The binder covers a patch of the S1 motif domain of dhx8, an ATP-dependent RNA helicase from Dictyostelium discoideum. The patch is a face of β-strands bordered by loops, with aromatic and aliphatic side chains lying among polar and charged ones. The binder is a nanobody of 119 residues, numbered sequentially along the chain rather than by an antibody scheme. All structures here are predicted, and every statement about binding is computed from their interfaces, not measured.

The target sequence is: YKIYDGKVSSINDYGCFVTLEGIAGRRDGLVHISQILSGRTKLNHPSDVVKRNQQVKVKILSVASSKISLSMK

The starting nanobody is: QVQLVESGGGLVQAGGTLKLSCAASGSDSDFIVMAWYRQAPGKQRELVASIAFDGATYYADSVKGRFTISKDNAENTLYLRMNSLKPEDTAVYYCKAVPWDDDGDGHYWGQGTQVTVSS

Predicted structure:
């Protein structure tokens, strides 16, 4: 899987949205909470691991009808 | 606009099973996430389970192994099968749908369905 740079644009209890960088136009995708790497800490909320505006690395899992699924794992 | 209608709640004894349904109606919409939340009296609403458009699921630790979230895309209906119910599961259960947009700011909530688990 190709790794992209992105920035966390919003954080919700079900996951976070990430704006992909280095791609023409603004492209956002969802990192579902199941796809956030928590290491040794139990993950109760994505904010336990990520912050708004944080630079992150993500993989594209799927693209369907302009919906983008991302993973941090 | 989208309307979410929950059903399937009720009174059940501990160890019992319930299946909640959330029917989405209104204009055609694809949801990026659908989820079940619950709120017990005097507590904050908490995420119980979620399912993303690609099928990824999440469960709160308190319900893992007992609850199953699923979605029927043909019926546009979200389900929560609840097995081995405990009195601690007593709450109003809410359906949430997050429509597709640039950053996921929009969402719809149902009015809730009461689940009461007696000992």
């Amino acid at each position: 899987y190709k790794i992209y740079d992105g920035k966390v644009s919003s954080i919700n209890d079900y996951g976070c949205f990430v704006t992909l960088e280095g791609i023409a136009g603004r492209r956002d995708g969802l990192v579902h909470i199941s796809q956030i790497l928590s290491g040794r800490t139990k993950l109760n909320h994505p904010s336990d691991v990520v912050k708004r505006n944080q630079q992150v690395k993500v993989k594209i899992l799927s693209v369907a009808s302009s919906k983008i699924s991302l993973s941090m794992k | 606009q989208v309307q979410l209608v929950e059903s399937g709640g009720g009174l059940v004894q501990a160890g019992g099973t319930l299946k909640l349904s959330c029917a989405a109606s209104g204009s055609d919409s694809d949801f990026i996430v659908m989820a079940w939340y619950r709120q017990a009296p005097g507590k904050q609403r908490e995420l119980v389970a979620s399912i993303a458009f690609d099928g990824a699921t999440y469960y709160a630790d308190s319900v893992k192994g007992r609850f199953t979230i699923s979605k029927d895309n043909a019926e546009n209906t979200l389900y929560l099968r609840m097995n081995s119910l405990k009195p601690e599961d007593t709450a109003v259960y809410y359906c949430k749908a997050v429509p597709w947009d640039d950053d996921g700011d929009g969402h719809y909530w149902g009015q809730g369905t009461q689940v009461t688990v007696s000992s």

At the outset, the binder's CDR1 lays Ile32 against the target's Phe17 and Leu30, with Val33 on target Tyr14 and Asp30 in a salt bridge with target Lys67. CDR2 gathers around the target's His32 and the stretch from Lys67 to Ser69. Val98 in CDR3 also meets target Tyr14, while framework residues Tyr37 and Leu47 contact target Asp13.

The first variant combines A52G in CDR2 with D103N in CDR3, and predicted affinity is essentially unchanged. The binder's Ala52 rests on target His32, which glycine only grazes. Binder Asp103 has a backbone hydrogen bond with target Ser10, which asparagine hardly reaches. Both contacts seem dispensable, although the replacements are not tested separately. The starting design remains the running best.

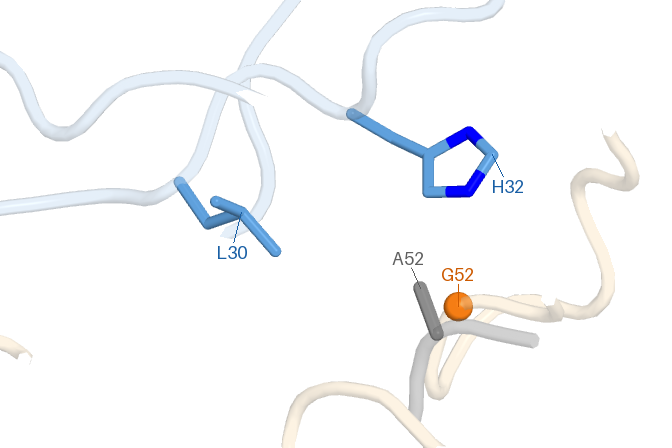
A52G near the target's Leu30 and His32, with the old side chain in gray, the new one in orange and target residues in blue. In every panel, a dashed line is a polar contact in that particular model; the text goes by what most predictions agree on, which may be fewer bonds.

With F53M in CDR2, predicted binding stays about the same. Phenylalanine lies against the target's Lys67, Ile68 and Ser69, and the flexible methionine covers that stretch and Ala64 too. Binder Asp30 gains hydrogen bonds to target Ser65 and Lys67, but others lose ground: Ile32 leaves target Phe17, and Asp54 gives up its hydrogen bond to target Ser69. The gains and losses may cancel, and Phe53 stays.

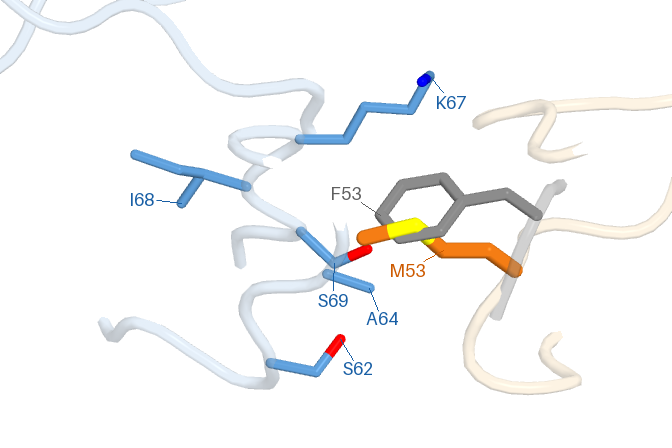
F53M beside the target's Ala64, Lys67, Ile68 and Ser69.

Next door, D54A makes no appreciable difference to predicted affinity. The binder's aspartate sits against target Ser69 and hydrogen-bonds to it, whereas alanine only brushes Ser62 and Ser69. A surface hydrogen bond often earns little because water can satisfy the same partners, which may be the case here. The replacement is not kept.

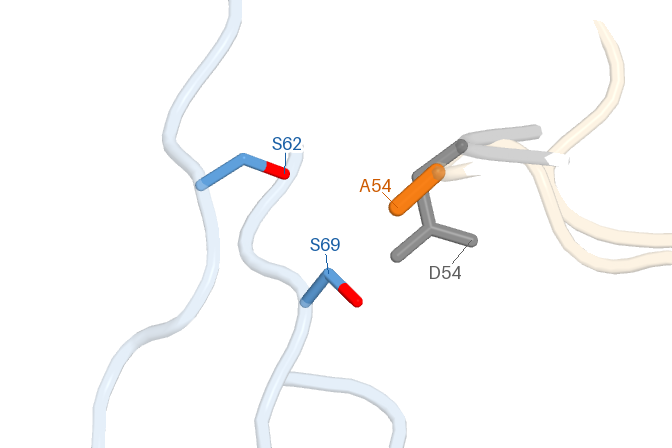
D54A with the target's Ser62 and Ser69.

V33L lengthens a side chain in CDR1, and predicted affinity rises. Valine contacts the target's Tyr14, while leucine keeps that contact and also reaches target Leu30. The extra carbon probably fills space between these hydrophobic side chains, burying more surface without bringing in a polar group that needs a partner. This variant becomes the running best.

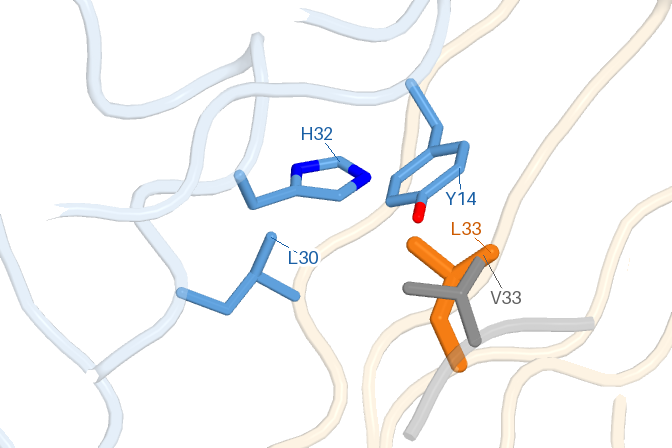
V33L among the target's Tyr14, Leu30 and His32.

S50H, at the start of CDR2, gives weaker predicted binding. Serine hydrogen-bonds to target His32, and the histidine preserves that bond while pressing against His32 and Tyr14. Elsewhere, binder Tyr58 gains contact with target Lys42, but Leu33 comes away from target Leu30 and Leu47 from target Asp13. The ring seems to make room for itself at its neighbors' expense, undoing the contact that leucine has just supplied. Ser50 is retained.

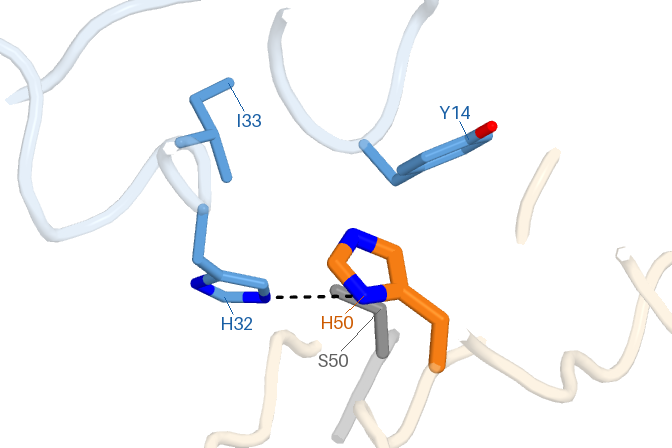
S50H next to the target's Tyr14, His32 and Ile33.

Further along CDR2 comes A56N, and predicted binding is stronger. Alanine lies against the target's His32. Asparagine does so as well and adds a hydrogen bond to target Gln35. Amides can both donate and accept hydrogen bonds, so the pair is well matched, and reaching a new partner without surrendering the old one is the likely benefit. Asn56 joins Leu33 in the running best.

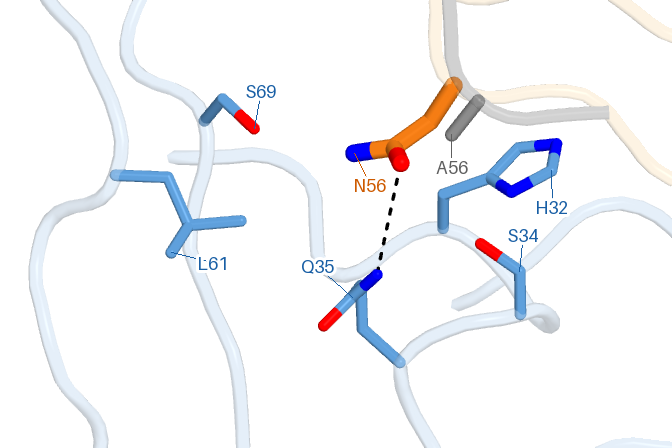
A56N with the target's His32, Ser34 and Gln35.

Predicted affinity holds level with D105L in CDR3. Neither the aspartate nor the leucine makes lasting contact with the target, so the added hydrophobic surface has nothing there to settle against. The running best keeps Asp105.

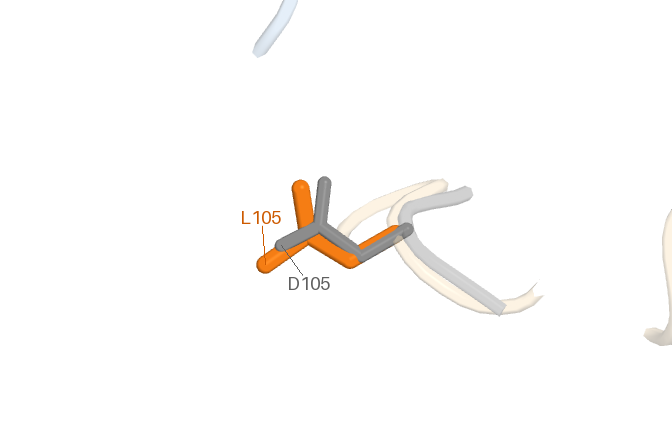
D105L, with no target residue near enough to be drawn.

D54A is tried again, now alongside Leu33 and Asn56, and predicted binding is about equal to that of the running best. As before, the hydrogen bond to target Ser69 disappears. Binder Phe53 picks up target Ser62, and Asn56 trades its hydrogen bond with target Gln35 for simple contact. That trade carries no evident cost, a caution against crediting the benefit of Asn56 to its hydrogen bond alone. Asp54 stays.

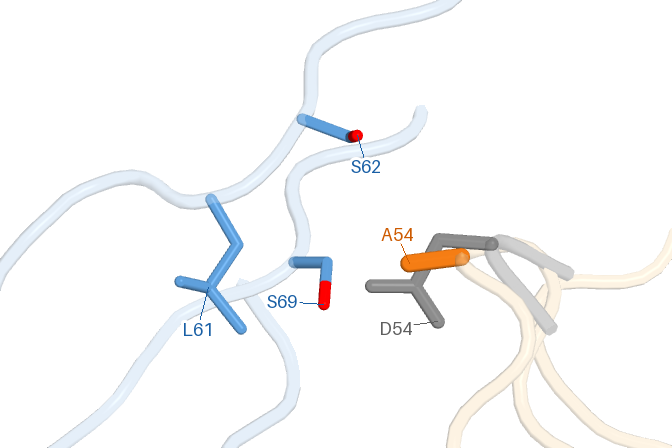
D54A near the target's Leu61, Ser62 and Ser69.

Y58F removes a hydroxyl group from CDR2, and predicted affinity falls. Tyrosine and phenylalanine both lie against the target's Ile33, and no hydrogen bond is seen to be lost. The contacts do not explain this result, and the running best keeps its tyrosine.

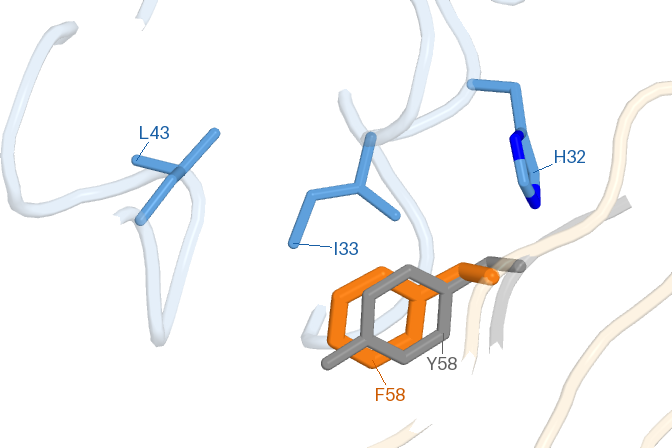
Y58F beside the target's His32, Ile33 and Leu43.

When F31L and L33W are made together in CDR1, predicted binding is far weaker. No reliable placement of the nanobody emerges, so there are no new contacts to read. In the running best, Phe31 only skims target Lys67, while Leu33 fits against target Tyr14 and Leu30. Tryptophan may be too large for that space, or Phe31 may support the shape of its own loop. The variant cannot distinguish these possibilities, and both replacements are dropped.

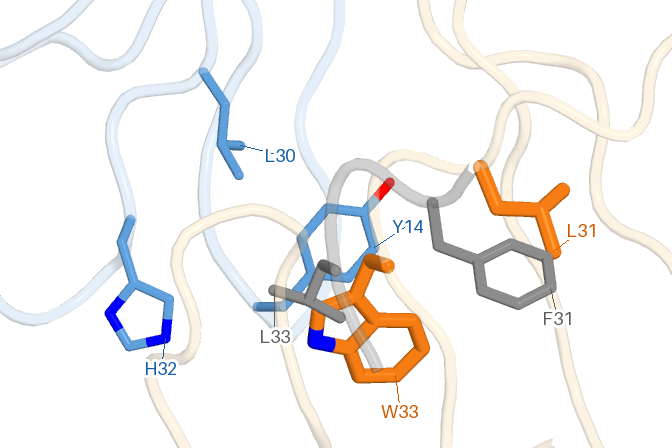
L33W, made together with F31L, with the target's Tyr14, Leu30 and His32.

K96Y, at the base of CDR3, leaves predicted affinity much where it was. Lysine is at the fringe of the target's Tyr14, and tyrosine makes fuller contact with it. Binder Leu33 and Val98 already lie against that ring, so perhaps little is left to gain by covering it further. Lys96 remains.

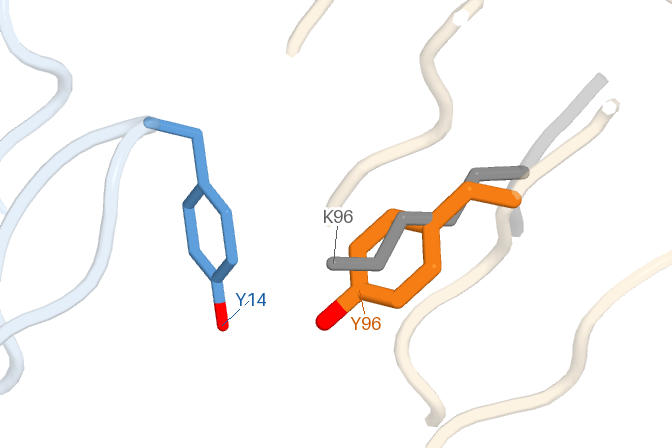
K96Y and the target's Tyr14.

With D102G in CDR3, predicted affinity rises. The binder's aspartate forms a salt bridge with target Arg26, but it also sits close to the negative charge of target Asp28. Glycine has neither interaction and only grazes target Phe17 and Asp28. Relief from the repulsion plausibly outweighs the lost salt bridge, and glycine may also let the loop settle more easily. Gly102 is carried forward with Leu33 and Asn56.

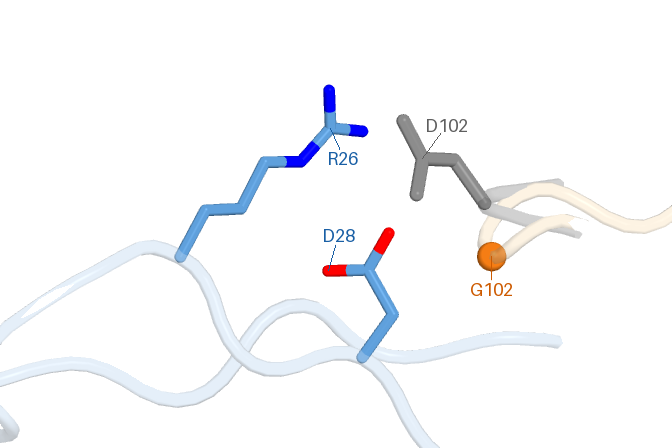
D102G near the target's Arg26 and Asp28.

F53Y adds a hydroxyl group to the CDR2 ring, and predicted binding weakens. In the running best, Phe53 spans the target's Ala64, Lys67, Ile68 and Ser69. Tyrosine holds on to Ala64 and Lys67 but loses Ile68 and Ser69. The hydroxyl finds no hydrogen-bond partner on the target and may push the ring into a less comfortable position. This replacement is set aside.

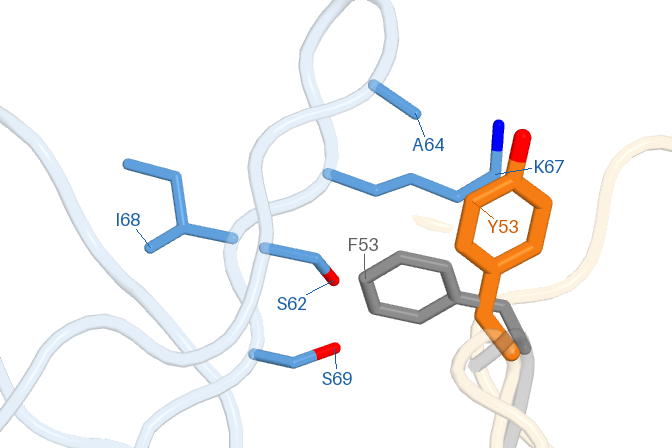
F53Y with the target's Ala64, Lys67, Ile68 and Ser69.

Back in CDR3, G104R has no clear effect on predicted affinity. Glycine lightly touches the target's Asn12, Tyr14 and Phe17, and arginine, for all its length, only brushes Tyr14 and Phe17. It forms no salt bridge, and binder Asp103 loses its backbone hydrogen bond to target Ser10, which again looks dispensable. Gly104 stays.

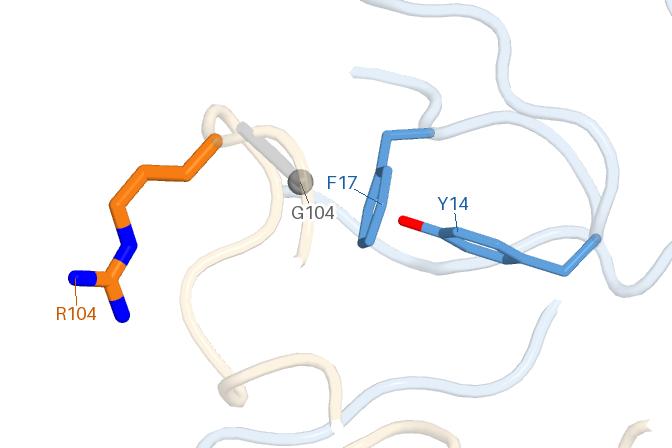
G104R beside the target's Tyr14 and Phe17.

F31L is next paired with I32D, and predicted affinity falls sharply. Once more the nanobody has no dependable position on the target. Binder Ile32 normally lies on target Phe17 and Leu30, where a carboxylate would be expected to pay heavily for shedding its water. However, F31L is present in both variants that lose their placement and is never tested alone, so the aspartate cannot be singled out. Neither replacement is kept.

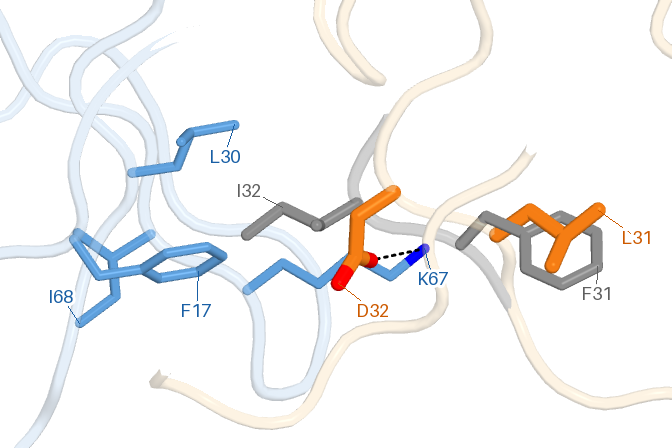
I32D, made together with F31L, with the target's Phe17, Leu30, Lys67 and Ile68.

For T57V in CDR2, predicted binding is neither stronger nor weaker to any clear degree. Threonine and valine have nearly the same shape, and both make only glancing contact with the target's His32 and Ser34. Exchanging a hydroxyl for a methyl seems to matter little at such a peripheral position, and Thr57 remains.

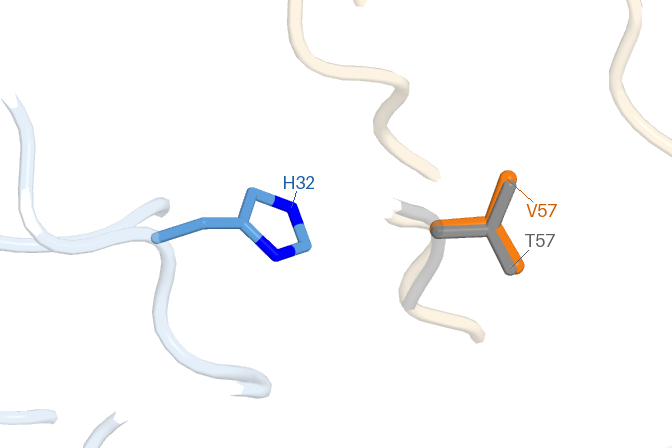
T57V near the target's His32.

F53I and Y58G together replace two aromatic residues of CDR2, and predicted binding is stronger. Isoleucine keeps only target Lys67 from the stretch that phenylalanine covers. Glycine gives up the tyrosine's contact with target Ile33 and just grazes His32. Around them, binder Asp30 exchanges its salt bridge with target Lys67 for a backbone hydrogen bond to that residue and a hydrogen bond to target Ser65. Binder Leu47 gains target Tyr14, and Asp54 loses its hydrogen bond to target Ser69. Shedding bulk may let the nanobody seat itself differently, but neither replacement can be credited alone. Both enter the running best.

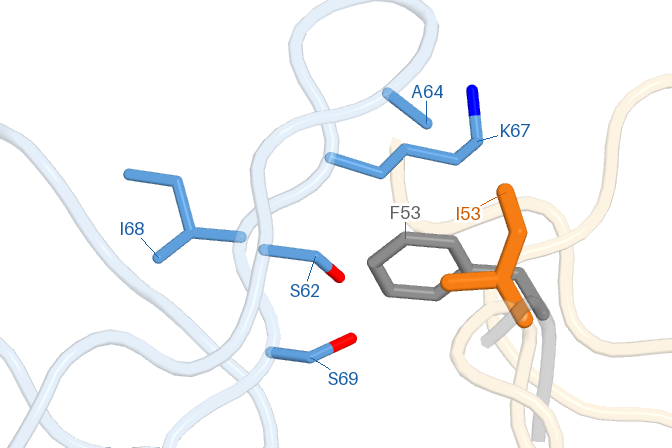
F53I with the target's Ser62, Ala64, Lys67, Ile68 and Ser69.

That design is the best overall, carrying V33L, F53I, A56N, Y58G and D102G. Its predicted binding is far stronger than that of the starting nanobody, and its interface is modelled with confidence.

Its sequence is: QVQLVESGGGLVQAGGTLKLSCAASGSDSDFILMAWYRQAPGKQRELVASIAIDGNTGYADSVKGRFTISKDNAENTLYLRMNSLKPEDTAVYYCKAVPWDGDGDGHYWGQGTQVTVSS

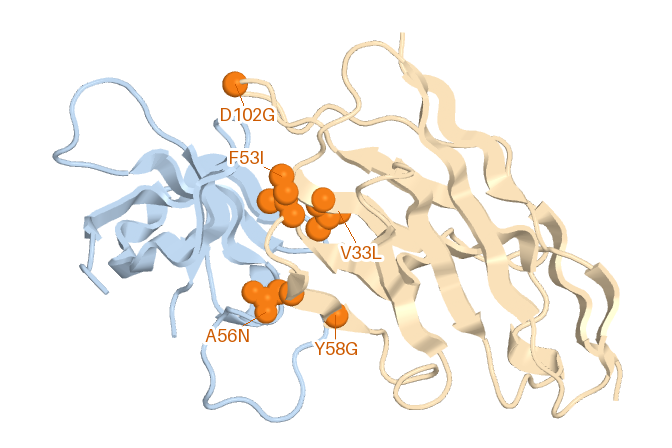
The final complex, with the target in pale blue, the binder in pale orange and the side chains that differ from the start as orange spheres.

The predictions favor a binder that covers the target's Tyr14, Phe17 and Leu30 with well-fitted hydrophobic side chains. Binder Ile32 and Leu33 do this in the final model, helped by Leu47, Val98 and Trp100, and leucine is preferred to valine at position 33. Around the target's His32 and Gln35, they favor compact polar residues, with serine at binder position 50 and asparagine at 56. Target Lys67 is met by binder Ile32 and Ile53 and by backbone hydrogen bonds with Asp30 and Pro99. Isoleucine at 53 and glycine at 58 are supported only as a pair. At the edges, binder Tyr37 hydrogen-bonds to target Asp13, Asp61 pairs with target Lys42, and Asp103 pairs with target Arg26, though these interactions are not tested individually.

The predictions disfavor an acid at binder position 102, close to target Asp28, where glycine fares better even without a salt bridge. They also argue against histidine at 50, tyrosine at 53, phenylalanine at 58, and F31L combined with either a charge at 32 or a bulky ring at 33. The replacements tried at 54, 57, 96, 104 and 105 offer little. On this surface, a new contact appears most useful when it leaves the neighboring contacts in place, and a smaller side chain can be favored when the larger one brings an unwelcome charge.